Interviewer: An arginine on one of the target's strands lies close to an arginine of the binder, like charge facing like charge. The target is a GIY-YIG nuclease family protein from Bacillaceae: MGNEHIVYMLICNDQSLYTGYTNDMDKRLHMHNSGKGAKYTRGRGPCRVVYQEYHETKEAALKREYAIKRMPRKKKVGLIARQLKEVTQNASSKKLPE

The binder is a nanobody, numbered sequentially along its chain, and starts as: DVQLVESGGGLVQAGGSLGLSCAASGTISKFRPMGWYRQAPGKQREMVATSISEGLLYYADSAKGRFTISRDNAKNTVYLQMNSLKPEDTAVYYCNYVEFGPGGISAQYWGQGTQVTVSS

Predicted structure:
């Protein structure tokens, strides 16, 4: 359950984007929801996941996290939108939900 | 469960305007994506505009400058104002709401669609 390397983004109550790394997304999300998350999200809650990437190694994930953190907001929005397109496109190749 | 109902579609002349709305039957989060997609006959469904969160908006290149997405969280409703319509905008427009969980997207909800037809 915690053996995957995940780079994620959160949207917080003030509409700020936070980029983070974890190998256990369930535990990390619980920490954010309980107010014990990263220092950048303290006082900005609630925060919700809007983006996730999976990586085979911690090294690849940390390199990617660093790259995403340095992106301007518009580019981060583009990543989120691309992921939404990919997921919804896969779902639309099946039946539409009622 | 969340149900989505689109309205506002119809026939409009090229250059005209049309407003779409999508009401959700249930509690939705201002932190979760709600957006508009469209599908023309024989084509893949494509994203038009999405409200990734209340304050974080994305527009496809085909929509920029002509379409405006907005949401009213108190009414659980998302809107798409379409201006300067072209025949190429003819499609069924679908509303979408997305739930995220620890493993990524955990659920998607779609409306039945509303037809928009732009005559030349």
């Amino acid at each position: 359950m915690g053996n995957e390397h995940i780079v994620y983004m959160l949207i917080c109550n003030d509409q700020s984007l936070y980029t983070g790394y974890t190998n256990d997304m369930d535990k990390r999300l619980h920490m954010h929801n309980s107010g014990k998350g990263a220092k950048y999200t303290r006082g900005r809650g609630p925060c919700r996941v809007v983006y996730q990437e999976y990586h085979e190694t911690k090294e690849a994930a940390l390199k990617r996290e660093y790259a995403i953190k340095r992106m301007p907001r518009k580019k981060k929005v583009g990543l989120i939108a691309r992921q939404l397109k990919e997921v919804t496109q896969n779902a639309s190749s099946k039946k539409l939900p009622e | 469960d969340v149900q989505l109902v689109e309205s506002g579609g119809g026939l409009v002349q090229a250059g005209g305007s049309l407003g779409l709305s999508c009401a959700a039957s249930g509690t939705i989060s201002k932190f979760r994506p709600m957006g508009w997609y469209r599908q023309a006959p024989g084509k893949q469904r494509e994203m038009v505009a999405t409200s990734i969160s209340e304050g974080l908006l994305y527009y496809a290149d085909s929509a920029k400058g002509r379409f405006t997405i907005s949401r009213d969280n108190a009414k659980n409703t998302v809107y798409l104002q379409m201006n300067s319509l072209k025949p190429e905008d003819t499609a069924v427009y679908y509303c979408n709401y997305v739930e995220f969980g620890p493993g990524g997207i955990s659920a998607q909800y779609w409306g039945q669609g509303t037809q928009v037809t732009v005559s030349s």

How do they meet?

Designer: The structures and binding effects here are all model predictions, not laboratory findings. That target arginine is R48. The binder's CDR1 lies against it and the loop around N13, while CDR2, CDR3 and the framework cover a helix running from V77 to T88. The starting design is our first reference.

Interviewer: What does N96→S + Y109→F do in CDR3?

Designer: Binder N96 only grazes target T88, and Y109 has no steady contact. The variant ranks worse. Neither new residue engages the target, and binder Q108 loses its hydrogen bond to the target's V87 backbone, so the cost may be indirect.

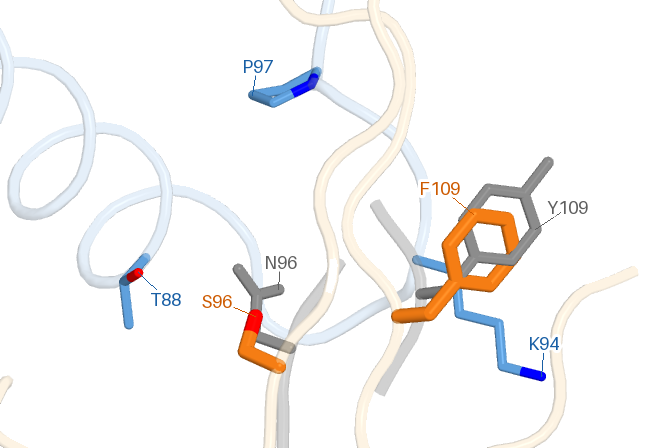
N96→S + Y109→F near target T88, K94 and P97, with old side chains gray, new ones orange and target residues blue. Here and below, any dashes link polar atoms that lie close in one sampled model; the discussion ignores those that don't recur across predictions.

Interviewer: How about F31→W + G103→M?

Designer: F31, in CDR1, nestles among target I11, C12, N13, P46 and R48; G103, in CDR3, brushes target Q52 and Y54. The ranking is essentially unchanged. Tryptophan keeps I11, N13 and R48, suggesting that another aromatic ring can serve, and methionine adds no real contact.

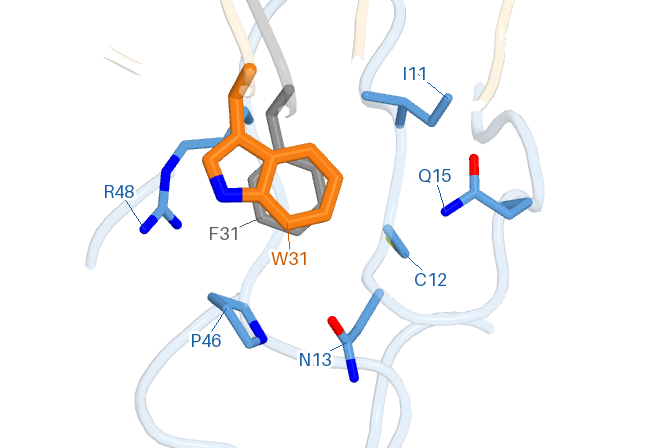
F31→W among target I11, C12, N13, P46 and R48.

Interviewer: And Y58→I + N96→D?

Designer: Y58, in CDR2, rests on target V77, A81 and K85, hydrogen bonding to that lysine; N96 skims T88. This pair is predicted to destabilize the complex greatly. Isoleucine keeps V77 and A81 but loses K85, aspartate finds no partner, and CDR1 loses contacts with target N13. Either substitution could be responsible.

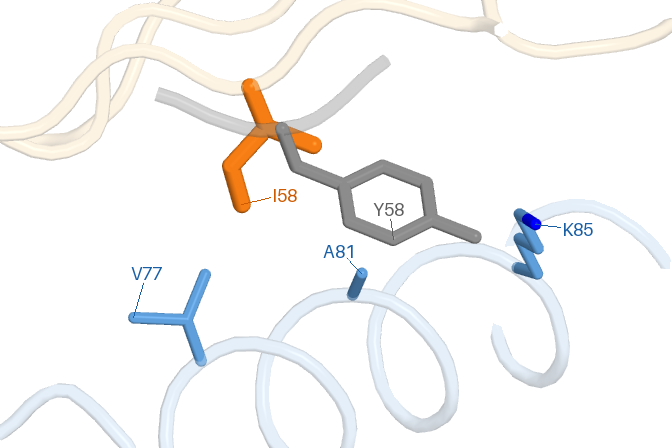
Y58→I beside target V77, A81 and K85.

Interviewer: What comes of F31→I + Y58→V?

Designer: These replace the ring beside target I11 and N13 and the ring on the helix. The result is computed to be unfavorable. Isoleucine touches only target C47 and R48, and valine only A81. Smaller branched side chains probably cover too little of these surfaces.

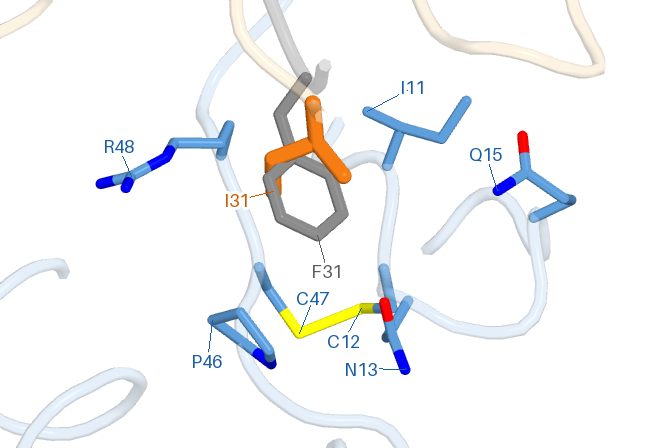
F31→I near target I11, N13, C47 and R48.

Interviewer: Where does P33→A + Q108→V lead?

Designer: P33, in CDR1, leans on target L84. Q108, in CDR3, contacts target T88 and hydrogen bonds to the V87 backbone. The variant ranks far better and becomes the reference. Alanine hardly reaches L84, while valine keeps T88 and pairs its backbone with target K94. Binder F100 and P102 now engage target R48, and binder R32 no longer sits close to that like charge. Valine favors an extended backbone, which may help the pairing, but the two substitutions share the credit.

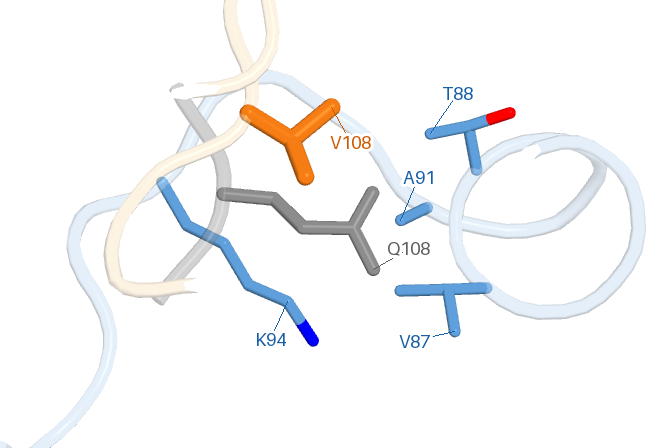
Q108→V beside target V87, T88, A91 and K94.

Interviewer: From there, what about L56→G + V108→D?

Designer: L56, in CDR2, lies against target L17, R73 and V77, and V108 holds T88 and K94. The pair is computed to be about neutral. Both positions lose most of their contact, including the K94 pairing. Binder I52 and I105 gain target L84, and S53 bonds to target R73, which may compensate.

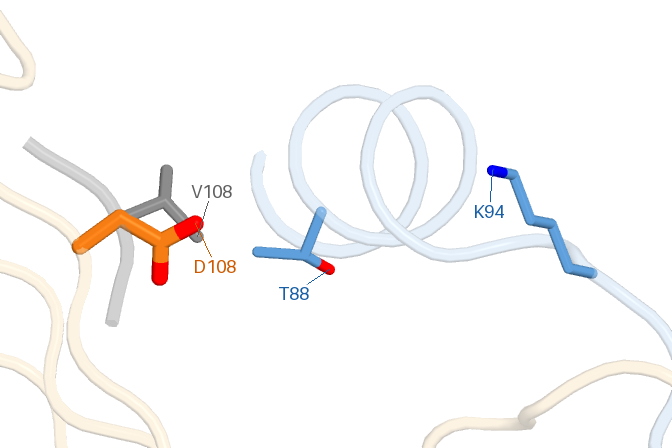
V108→D near target T88 and K94.

Interviewer: What happens with Y58→L + V108→N?

Designer: Y58 now covers target V77, G78 and A81, with V108 still at T88 and K94. The change is predicted to destabilize the complex. Asparagine keeps the K94 pairing and adds hydrogen bonds to the target backbone at V87 and N90, while leucine loses G78. Extra hydrogen bonds are no guarantee of improvement, and the missing ring may be the cost.

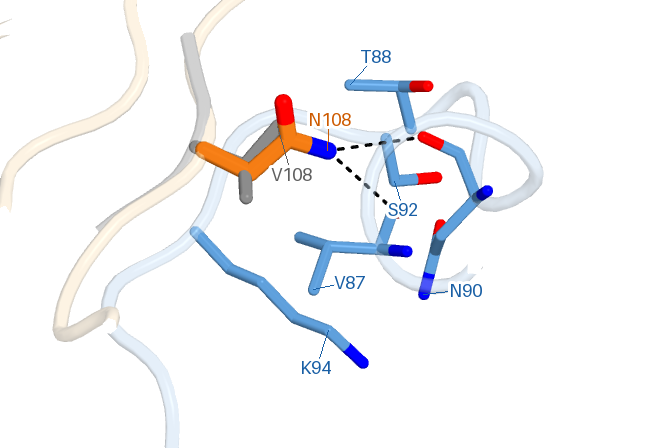
V108→N among target V87, T88, N90 and K94.

Interviewer: How does L56→K + I105→V fare?

Designer: L56 contacts target L17, R73 and V77; I105, in CDR3, contacts target V87 and L96. Together the substitutions are predicted to stabilize the complex, and both carry forward into the reference. Valine keeps both partners. Lysine keeps L17 and V77, adds I11 and hydrogen bonds to the target's Q15 backbone. Its long carbon chain plausibly stands in for leucine while its tip adds a polar contact, despite the like charge of R73 nearby.

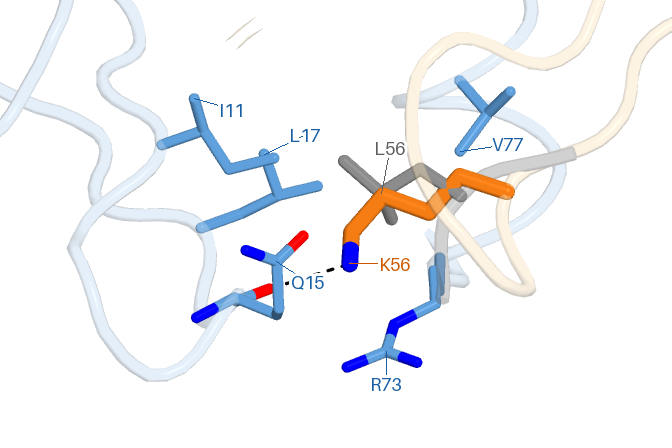
L56→K among target I11, Q15, L17, R73 and V77.

Interviewer: And P102→L + V108→Y?

Designer: P102, in CDR3, rests on target R48, and V108 on T88, with its backbone bound to K94. This ranks far worse. The model cannot place the binder reliably, so there are no new contacts to read. Losing proline's rigidity or adding bulk at 108 could each matter.

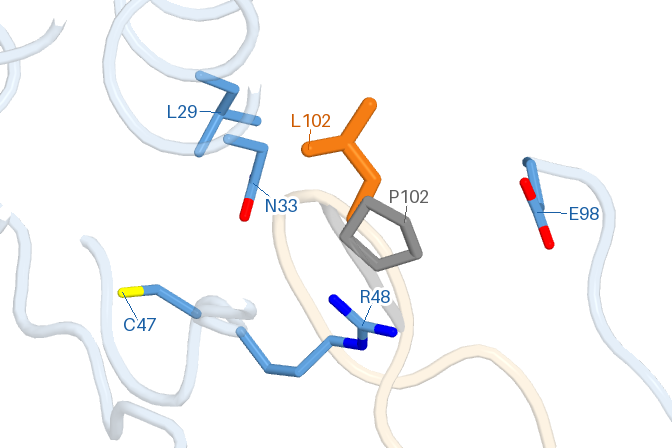
P102→L laid onto the reference pose, near target L29, C47 and R48.

Interviewer: What about G101→Y + V108→M?

Designer: G101, in CDR3, lightly touches target R48 and V49, and V108 sits at T88 and K94. The outcome is computed to be strongly unfavorable, again without a dependable pose. The loop may need glycine's flexibility or lack room for larger residues, but that is conjecture.

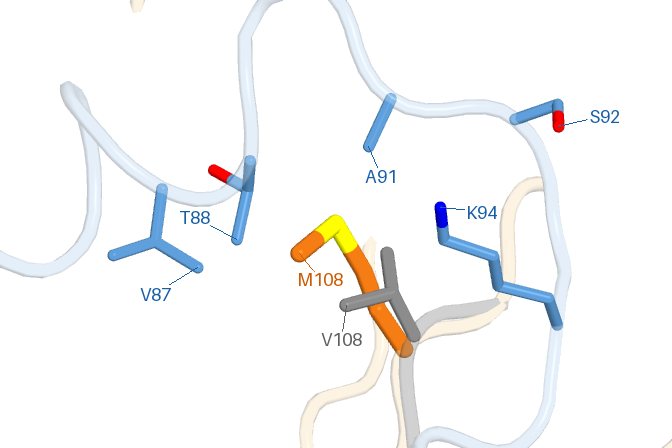
V108→M laid onto the reference pose, near target V87, T88 and K94.

Interviewer: What does G103→N + V105→S give?

Designer: G103 grazes target L29, V49 and Q52, while V105 lies on V87 and L96. The variant ranks worse, and the binder adopts a different pose. Asparagine's backbone bonds to Q52, but serine makes no lasting contact, probably because it offers that hydrophobic pair so little nonpolar surface.

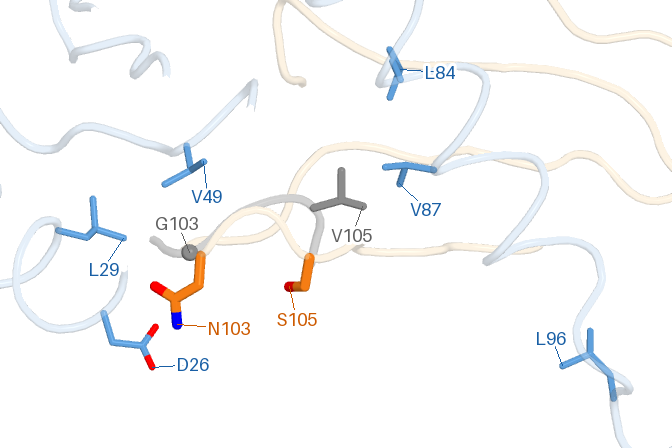
G103→N + V105→S with target L29, V49, V87 and L96.

Interviewer: And two glutamates, F31→E + V105→E?

Designer: F31 fills the patch around target I11, P46 and R48, and V105 meets V87 and L96. The prediction is that this destabilizes the complex. Glutamate at 31 retains only R48, with no salt bridge, and at 105 it has no steady partner. Both sites seem to prefer nonpolar surface to charge.

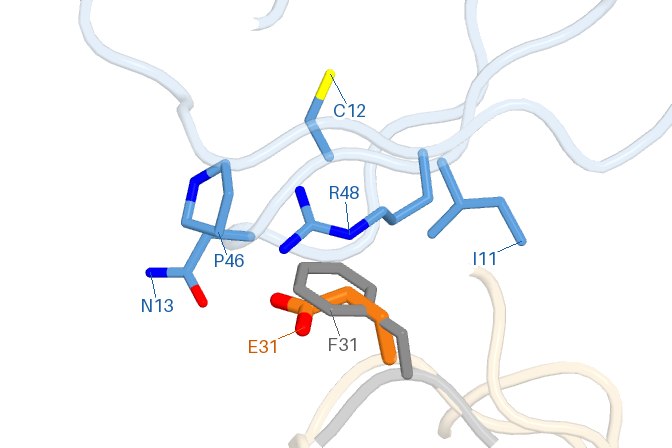
F31→E beside target I11, N13, P46 and R48.

Interviewer: How does S53→Q + V108→H compare?

Designer: S53, in CDR2, hydrogen bonds to target Q15, and V108 engages T88 and K94. It ranks far worse, with the binder repositioned. Glutamine merely brushes target M25, V49 and Q52, while histidine contacts V87 and bonds to the E86 backbone. Two separate attachment points are lost together, which may explain the shift.

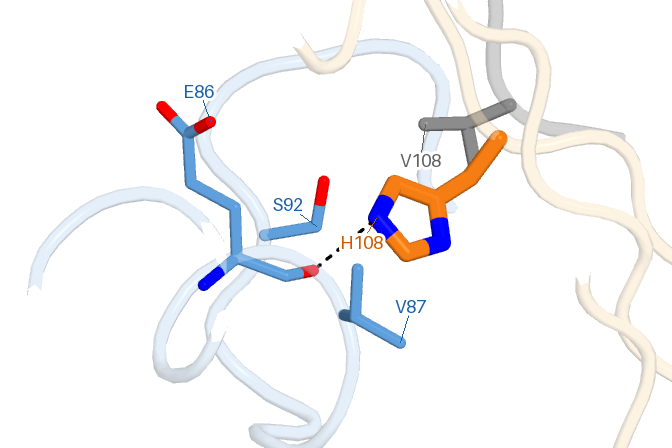
V108→H near target E86, V87 and S92, with the reference binder laid onto the new pose.

Interviewer: What of the neighbors S53→R + E54→A?

Designer: Binder S53 has its bond to target Q15, which binder E54 scarcely touches. This is computed to be highly unfavorable, and no trustworthy pose emerges. Arginine may be too long for serine's place, though removing the glutamate could also contribute.

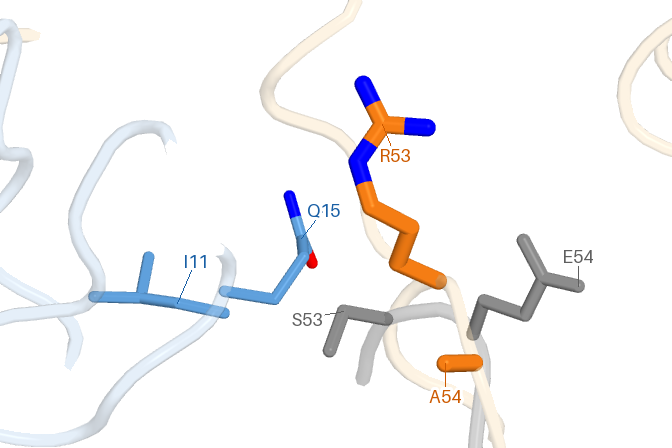
S53→R + E54→A laid onto the reference pose, near target I11 and Q15.

Interviewer: What follows from G103→R + Y109→I?

Designer: G103 skirts target L29, V49 and Q52, and Y109 skirts S93 and K95. The variant ranks about level, so the reference stays. Arginine forms a salt bridge with target D26, lies on L29 and bonds to the E98 backbone; isoleucine just brushes S93. Binder F100 loses target R48, perhaps offsetting those gains.

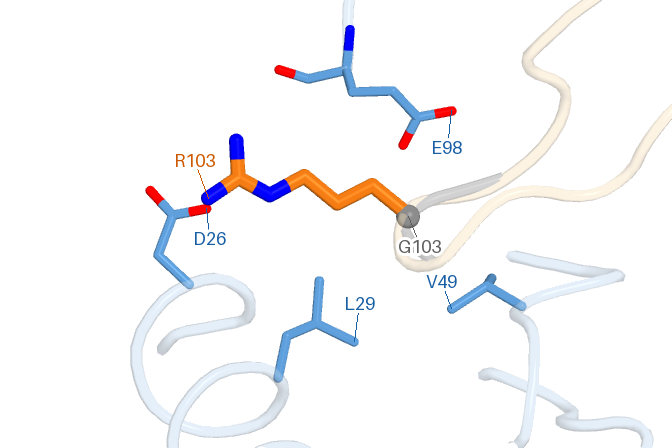
G103→R with target D26, L29, V49 and E98.

Interviewer: And S53→K + Y58→N?

Designer: S53 bonds to target Q15, and Y58 in this reference covers G78 and A81. A large destabilization of the complex is predicted. Lysine touches Q15 without the hydrogen bond, and asparagine keeps only A81. Binder I52 and P102 also lose contacts, so the disturbance appears to spread.

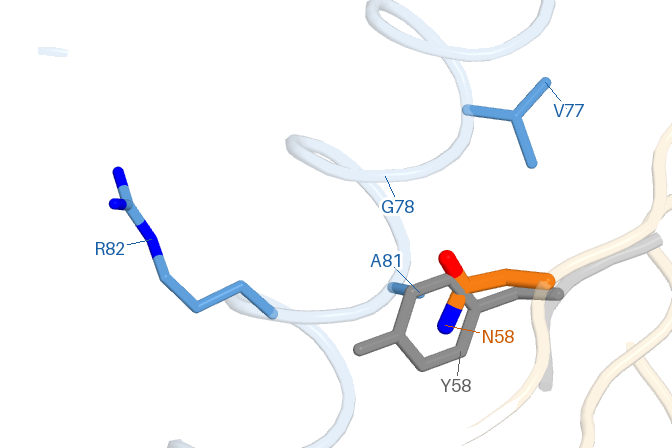
Y58→N beside target V77, G78, A81 and R82.

Interviewer: What about A33→V + G104→E?

Designer: A33 has faint contact with target L84, and G104, in CDR3, with target V49. The variant ranks far worse. Valine does reach L84, but glutamate finds no partner, and binder F31 and R45 lose contacts with target N13 and A91. Crowding at 33 or a changed CDR3 shape could be the cause.

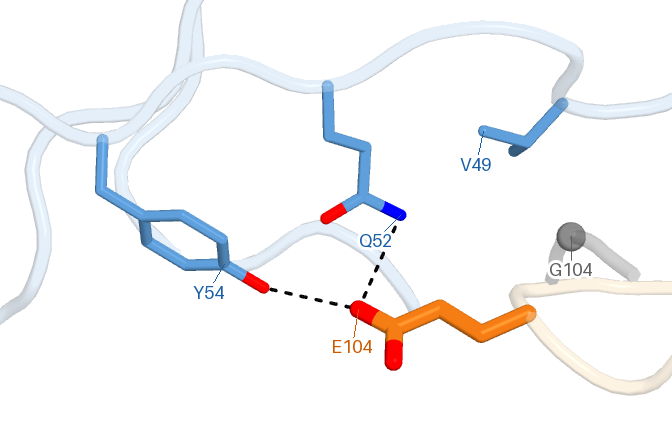
G104→E near target V49, Q52 and Y54.

Interviewer: Which design is best overall?

Designer: The one with P33→A + L56→K + I105→V + Q108→V, which ranks far better than the start and has a confidently modelled interface: DVQLVESGGGLVQAGGSLGLSCAASGTISKFRAMGWYRQAPGKQREMVATSISEGKLYYADSAKGRFTISRDNAKNTVYLQMNSLKPEDTAVYYCNYVEFGPGGVSAVYWGQGTQVTVSS

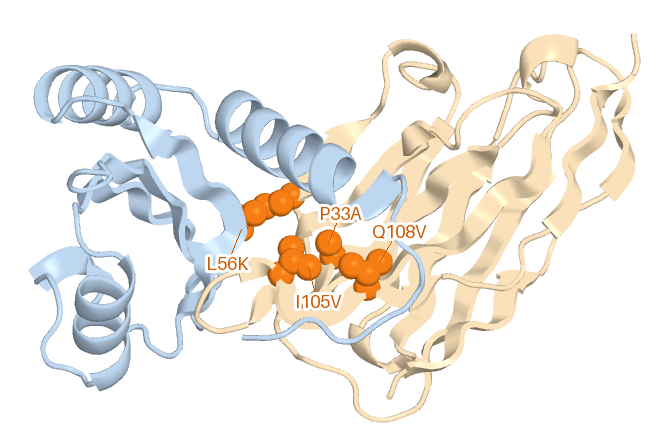
The final complex, with the target pale blue, the binder pale orange and side chains that differ from the start as orange spheres.

Interviewer: So what does this target want from a binder?

Designer: The predictions favor an aromatic ring at binder 31 for the patch around target I11 and R48, and tyrosine at 58 against the helix. They favor serine at 53 for target Q15, and lysine at 56 reaching across L17 and V77. In CDR3, they favor a hydrophobic residue at 105 for target V87 and L96, and valine at 108, accompanied by alanine at 33, for T88 and backbone pairing with K94. Binder F100 and W110 also make extensive contacts, though no variant tests them.

They argue against longer side chains at 53, smaller ones at 58, polar ones at 105, bulky ones at 108, and replacing G101, P102 or G104, while 103 tolerates methionine or arginine. Since every variant pairs two substitutions, each preference remains an inference.